# A nanobody against a thiamine-binding domain protein

A glutamine near the start of a helix marks this site, with a cluster of prolines on one side and a methionine farther along the helix. The target is a thiamine-binding protein domain-containing protein from Actinomycetota, and the binder is a 121-residue nanobody. All structures and binding effects described here are computed predictions, not measurements.

Target sequence: MPGHNRDELTAELKITPSPRAEQPPQAQVEAVMRAAGEAGPAAHEAGPDSVVLSGGREEVLDAARRVTEAALDAGAKTVEVRVEAQEESGRFGEAGGRRGSP

Starting nanobody: QVQLVESGGGSVQAGGSLRLSCAASGVIDRILVMGWFRQAPGKQREFVAAIYIGSGTTYYADSVKGRFTITRDNAKNTMYLQMDSLKPEDTAVYYCNALVRLARLGTETYWGQGTQVTVSS

Here is the predicted structure of the unmutated complex.
């Protein structure tokens, strides 16, 4: 029985801070990092100006919205969001994906 | 823990140039952004310039755009601020600043001790 239609997504959010905002670029980046860390899906940095969120479709899209809002509220000039559907690991038995230590 | 040491400040006549340096040491592989702020006597500290470490993208306050240039030497972990066409209103203590990523996307800000820039008419 196909019990789940798990759509796993990654979303990469790249911000461009504004030097004209009330907060300096450092604070704009800090706001993005904090929001991503609080957003729920697994999150990791992809670079100093970007964060990658990974998880289920609803979780990732909702988190991407919240991180985008945090970036704009902090005064960022641009937020680029790239969403990719992950190729499933293809195997129904690979949920979780923990293979032990690399 | 990151330590930041500024140098290169001094006195110069209006229209002159100075280059500030900020050497970073300690756990520097997690620095996201470095930048410069300044504070004149009796005024609030204000943003001057910043550079993203990964992309090299630079940002400037409107008051210095076109006159100041921020760069970084990744091999030396040193950031520079080239200040050209200096004006008396650029007189301030200049502080180096670094935003550092901590585990789990936390961040922490470190400041240097400051270097004085004085521009006389």
């Amino acid at each position: 029985m196909p019990g789940h239609n798990r759509d796993e997504l990654t979303a990469e959010l790249k911000i461009t801070p504004s030097p004209r905002a009330e907060q300096p670029p450092q604070a704009q980046v800090e706001a993005v990092m904090r929001a991503a860390g609080e957003a729920g899906p697994a999150a990791h940095e992809a670079g100093p100006d970007s964060v990658v969120l990974s998880g289920g479709r609803e979780e990732v899209l909702d988190a991407a919205r919240r991180v985008t809002e945090a970036a704009l509220d902090a005064g960022a000039k641009t937020v680029e969001v790239r969403v990719e559907a992950q190729e499933e690991s293809g195997r129904f038995g690979e949920a979780g994906g923990r293979r032990g230590s690399p | 823990q990151v330590q930041l040491v500024e140098s290169g400040g001094g006195s110069v006549q209006a229209g002159g140039s100075l280059r500030l340096s900020c050497a970073a040491s300690g756990v520097i592989d997690r620095i996201l952004v470095m930048g410069w702020f300044r504070q004149a006597p009796g005024k609030q500290r204000e943003f001057v310039a910043a550079i993203y470490i990964g992309s090299g993208t630079t940002y400037y306050a409107d008051s210095v755009k076109g006159r100041f240039t921020i760069t970084r030497d990744n091999a030396k972990n040193t950031m520079y601020l080239q200040m050209d066409s200096l004006k008396p209103e650029d007189t301030a203590v200049y502080y180096c600043n670094a935003l550092v990523r901590l585990a789990r996307l936390g961040t922490e800000t470190y400041w240097g001790q400051g270097t004085q820039v004085t521009v006389s008419s």

Numbering is sequential along each chain, with no antibody scheme applied. At the outset, the binder's Asn97 hydrogen-bonds to that glutamine, the target's Gln26. The rest of CDR3 reaches toward the target's Met33 and Glu45, while CDR2 and the framework meet the prolines. Each design mutates the baseline, meaning the best binder so far, and is compared with it.

## CDR2 and its neighbouring loops

Might the G54L, L99P and L105I variant be expected to bind more poorly? Yes, poorer binding is predicted. In the baseline, CDR2's Gly54 grazes the target's Pro48, while in CDR3 Leu99 rests on target Gln26, Val29 and Glu30, and Leu105 covers a patch around target Met33. The variant has no reliable pose. Proline could distort CDR3, but no single mutation can be blamed.

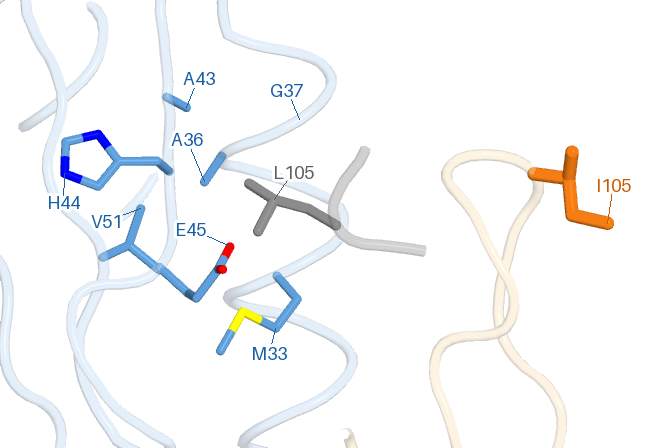
L105I near target Met33, Ala36, Gly37 and Glu45, with the old side chain gray, the new one orange and target residues blue. In every panel, a dashed line is a polar contact in that particular model; the discussion ignores those that don't recur across predictions.

Do M34E and A103P improve predicted recognition of the target? No, it is about the same, and the baseline stays. CDR1 position 34 only brushes the target's Gln26 as either residue, and CDR3 position 103 makes no lasting contact. Elsewhere, the binder's Tyr52 gains target Pro48, Tyr59 loses target Pro25, and Lys65 moves away from the like-charged target Arg20.

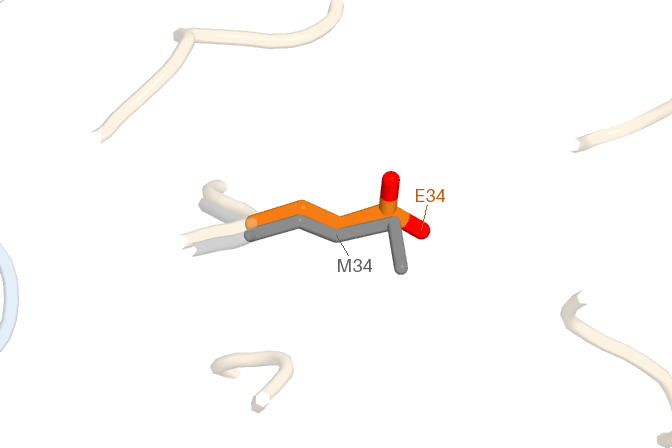
M34E, with no target residue close enough to show.

What is the predicted binding consequence of Y52D? Decline. CDR2's Tyr52 lies against the target's Pro17, Val29 and Asp49, and with aspartate no dependable pose emerges. A negative charge probably suits neither the nonpolar surface nor the neighbouring acid.

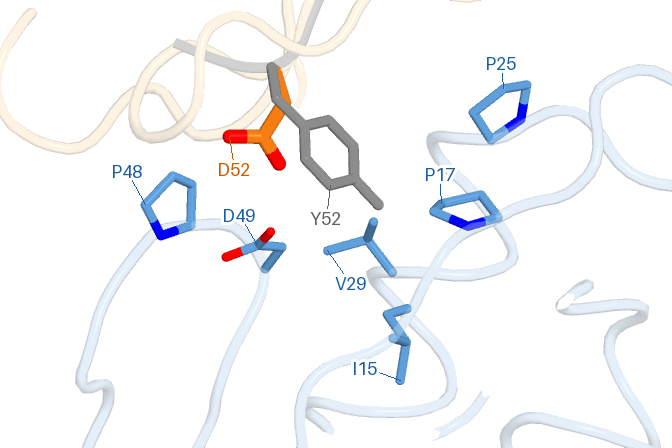
Y52D among target Pro17, Val29, Pro48 and Asp49.

Does A50I compromise predicted binding relative to the baseline? Yes, it does. Ala50, in CDR2, lightly touches the target's Pro25 and Gln26. The isoleucine variant cannot be placed with confidence, which suggests too little room for a larger, branched side chain.

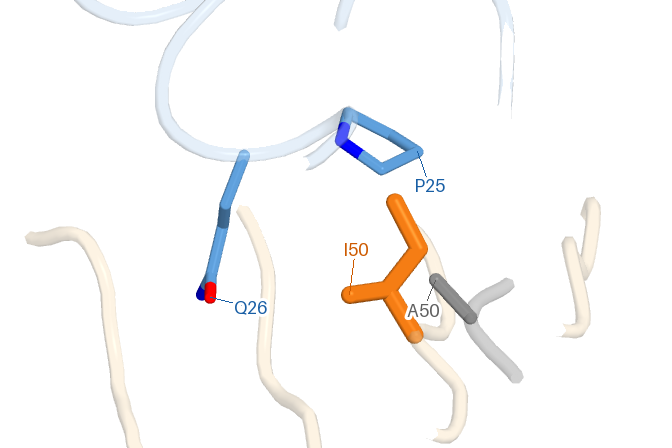
A50I beside target Pro25 and Gln26.

## Around the target's Glu45 and Met33

What would you expect if I28V and R101L were applied to the binder? Expect much stronger binding; this design becomes the baseline. CDR1 position 28 has no persistent contact before or after. In CDR3, Arg101 forms a salt bridge with the target's Glu45, whereas leucine simply packs against it. An exposed salt bridge may be worth little, and leucine may better suit a spot near target Met33, though neither mutation is tested alone.

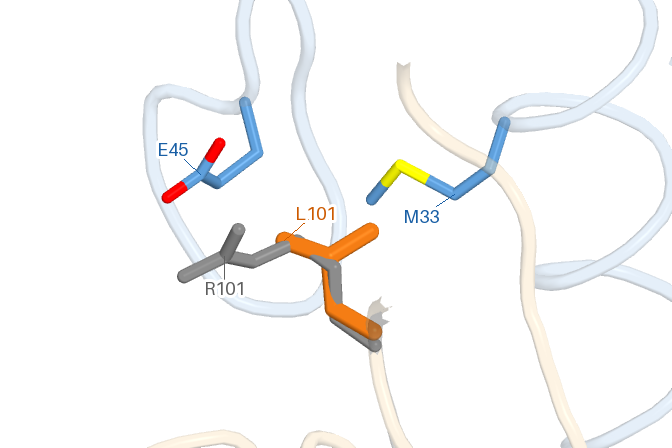
R101L beside target Met33 and Glu45.

Might the R30H variant be expected to bind more poorly? Yes, poorer binding is expected. Arginine and histidine at this CDR1 position both just skim the target's Glu45, so the contacts do not explain the drop. Losing positive charge near that acid is one possibility.

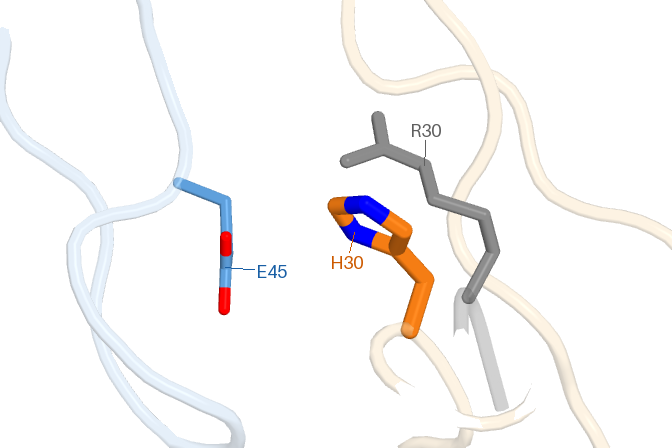
R30H near target Glu45.

Does T107R confer improved recognition in the prediction? No, recognition worsens sharply. CDR3's Thr107 hydrogen-bonds to the target's Glu30 and leans on its Met33. Arginine could in principle pair with the glutamate, yet no convincing pose results. It may be too long for this spot, or be repelled by the target's Arg34.

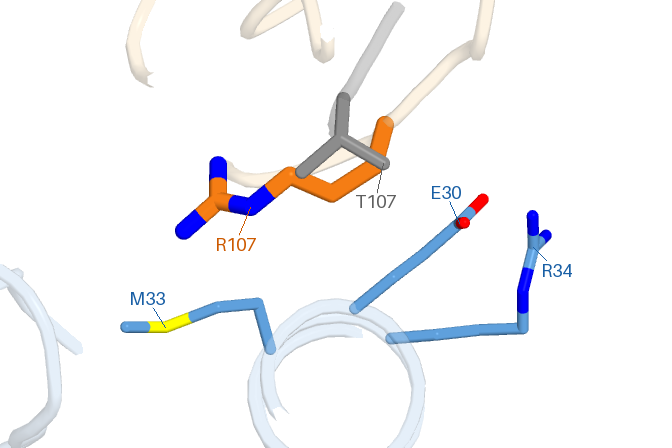
T107R with target Glu30, Met33 and Arg34.

What verdict describes the predicted binding consequence of D29S, M34E and T57S? Improvement. All three enter the baseline. CDR1 position 29 and CDR2 position 57 have no regular target contact either way, and position 34 still only grazes target Gln26. The contacts offer no explanation, and since M34E also appears in an earlier neutral design, it cannot simply take the credit.

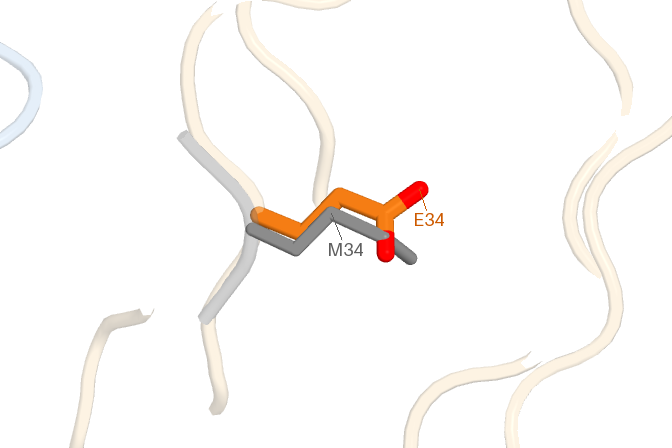
M34E, shown without target residues because none is near enough.

## The patch at the target's Pro48 and Asp49

Do Y52L and R104G compromise predicted binding? Yes, severely. In the baseline, the binder's Tyr52 spans target Pro17, Pro25, Val29, Pro48 and Asp49, while CDR3's Arg104 makes only glancing contact with target Gly37. The double mutant has no trustworthy pose, and this design alone cannot show which mutation is responsible.

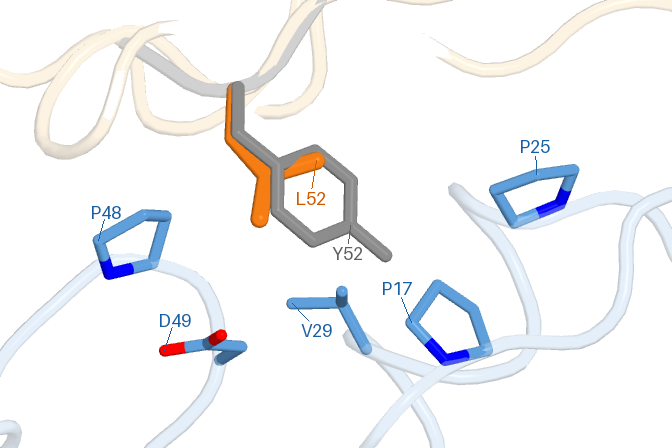
Y52L near target Pro17, Pro25, Val29, Pro48 and Asp49.

What would you expect from Y52L alone? Expect far stronger binding, and Leu52 joins the baseline. Leucine keeps only target Pro48 and Asp49 from tyrosine's broad footprint, but the binder's Phe47 now reaches target Pro19, and its Thr107 packs against target Glu30. A smaller nonpolar side chain may let the whole surface seat better.

This also points to R104G as the cause of the previous loss. Arg104 hardly meets the target, so glycine may be making CDR3 too flexible.

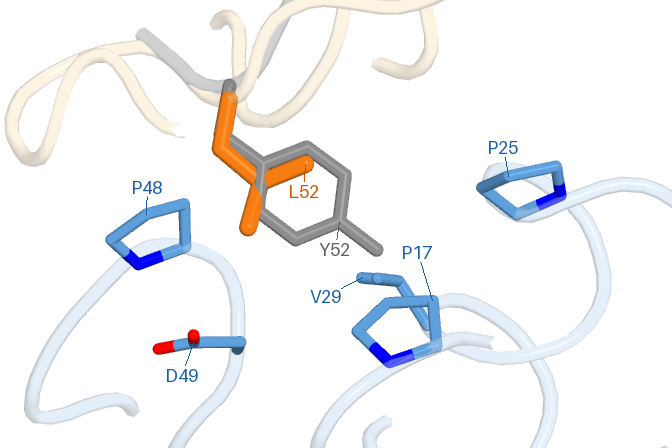
Y52L with target Pro48 and Asp49, along with Pro17, Pro25 and Val29.

## The target helix from Gln26 to Gly37

Might the V33Y variant be expected to bind more poorly? Yes, weaker binding is predicted. CDR1's Val33 sits on the target's Gln26 and Val29, and tyrosine trades Val29 for Pro25. The binder's Leu99 and Thr109 gain contact with Gln26, the latter by a hydrogen bond. However, its Phe37, Ala50 and Thr107 lose packing on target Gln26, Pro25 and Glu30, respectively. The ring seems to disturb a close fit.

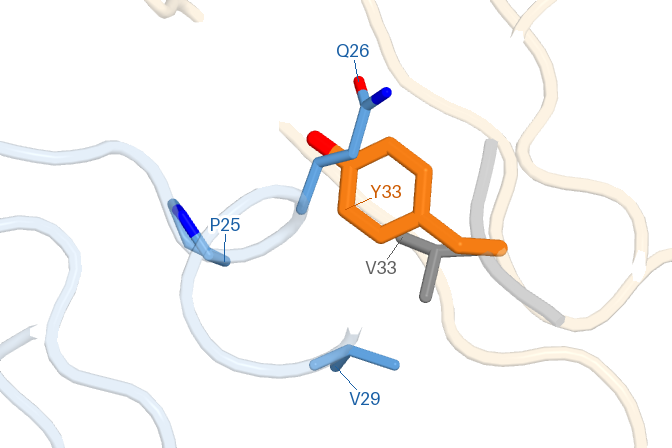
V33Y against target Pro25, Gln26 and Val29.

Do L32F and L105I improve modelled recognition? No, it becomes much worse. In CDR1, Phe32 keeps leucine's contact with target Met33 and adds Val29 and Pro48. In CDR3, Ile105 retains target Met33, Ala36, Gly37 and His44 but gives up Ala43 and Glu45. The binder's Val33 and Leu99 both lose target Val29, and Ala50 loses target Pro25, although Leu99 gains target Gln26. Crowding by the ring, isoleucine's different branching, or both could be responsible.

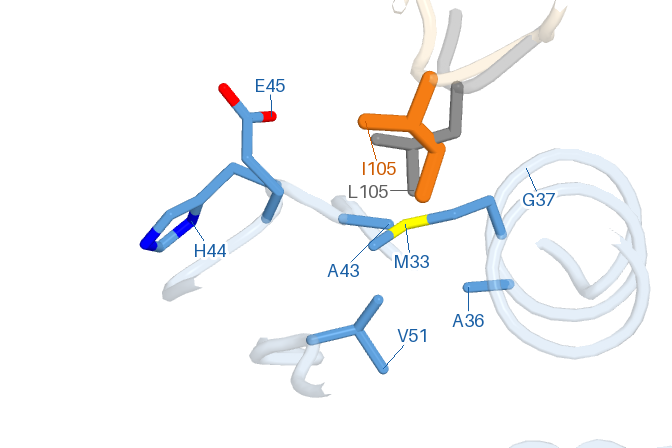
L105I with target Met33, Ala36, Gly37, Ala43, His44 and Glu45.

What is the predicted binding consequence of N97S? Negligible. The baseline keeps asparagine. Serine at this CDR3 position preserves the hydrogen bond to the target's Gln26, and the binder's Leu99 picks up contact with the same residue. Either small polar side chain appears able to do the job.

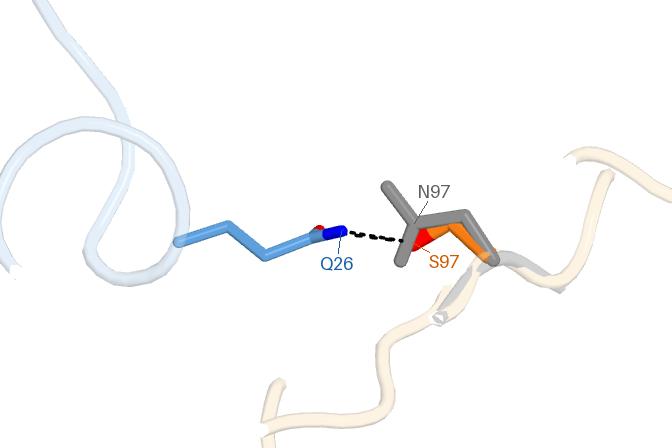
N97S beside target Gln26.

Do V33P and N97R compromise predicted binding? Yes, heavily. They replace both the valine resting on target Gln26 and Val29 and the asparagine bonded to Gln26, and no reliable pose remains. Proline could disrupt the binder's backbone, and arginine may not fit where asparagine and serine do, but their effects cannot be separated.

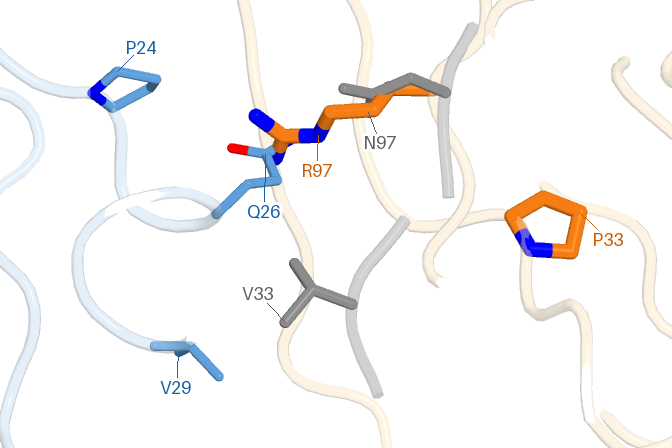
V33P and N97R near target Pro24, Gln26 and Val29.

What would you expect if E34H and L105Y were applied? Expect much weaker binding. The binder's Glu34 scarcely reaches target Gln26, whereas its Leu105 nestles among target Met33, Ala36, Gly37, Ala43, His44 and Glu45. The variant's position on the target is uncertain. Tyrosine may be too large for that patch, though the histidine could also contribute.

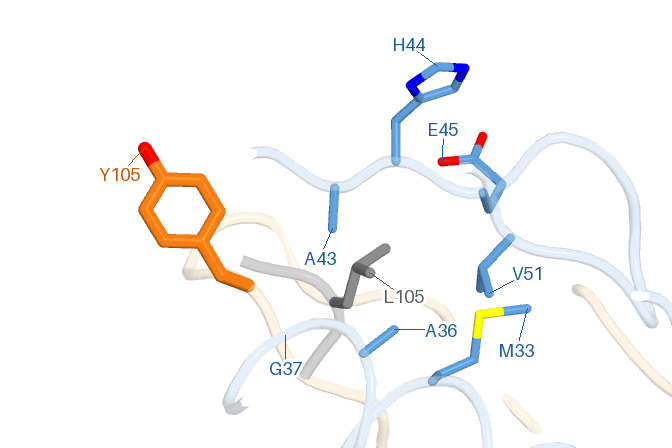
L105Y among target Met33, Ala36, Gly37 and His44.

Might the G35N, S55Q and L99Y variant be expected to bind more poorly? Yes, far poorer binding is predicted. CDR1's Gly35 brushes target Gln26, CDR2's Ser55 brushes target Pro48, and CDR3's Leu99 lies on target Val29 and Glu30. All three replacements are larger, and no clear pose is found. Crowding is plausible, but cannot be pinned on one position.

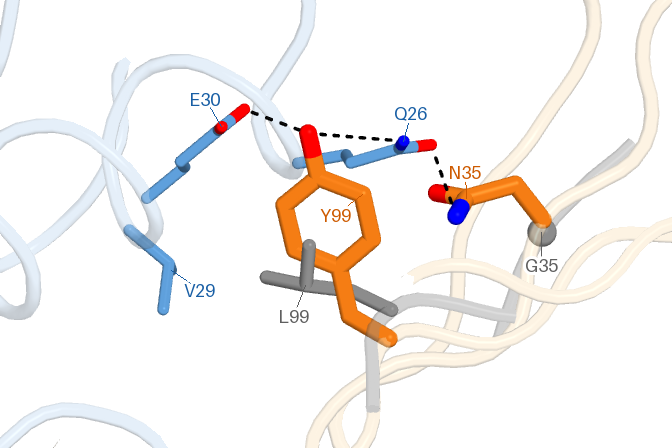
G35N and L99Y near target Gln26, Val29 and Glu30.

## The whole interface

The best design is the baseline reached with Y52L alone, which also carries I28V, D29S, M34E, T57S and R101L. It is predicted to bind far better than the starting nanobody, and its interface is modelled with confidence.

Final nanobody: QVQLVESGGGSVQAGGSLRLSCAASGVVSRILVEGWFRQAPGKQREFVAAILIGSGSTYYADSVKGRFTITRDNAKNTMYLQMDSLKPEDTAVYYCNALVLLARLGTETYWGQGTQVTVSS

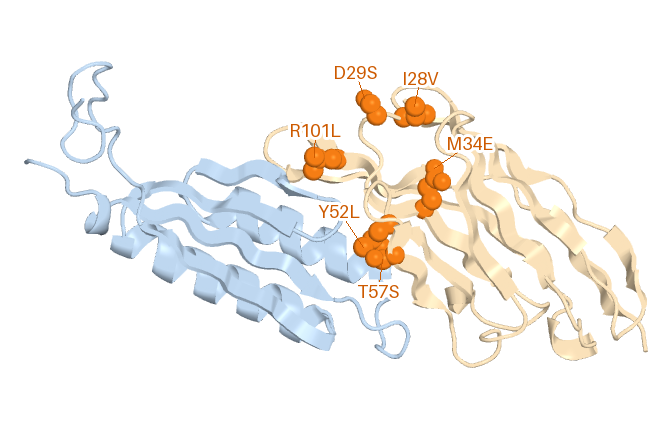
The final complex, with the target pale blue, the binder pale orange and side chains that differ from the start as orange spheres.

Along the target helix, the predictions favor compact nonpolar side chains. Binder Val33 and Leu99 cover target Val29, and Leu32, Leu101 and Leu105 gather around target Met33. Short polar residues supply the hydrogen bonds: asparagine or serine at binder position 97 for target Gln26, and Thr107 for target Glu30.

Over the target's prolines, the favored design keeps aromatic Phe37, Phe47 and Tyr59 with a small Ala50, while its Asp62 forms a salt bridge with target Arg20. At binder position 52, leucine is preferred to tyrosine beside target Pro48 and Asp49.

The predictions argue against aspartate at binder position 52, isoleucine at 50, tyrosine at 33 and arginine at 107, and for keeping the binder's Arg30 and Arg104 despite their slight contact. Replacements at binder positions 32, 99 and 105 fare poorly too, though only ever tested in combination. Overall, this target appears to want a snug fit more than large side chains or extra contacts.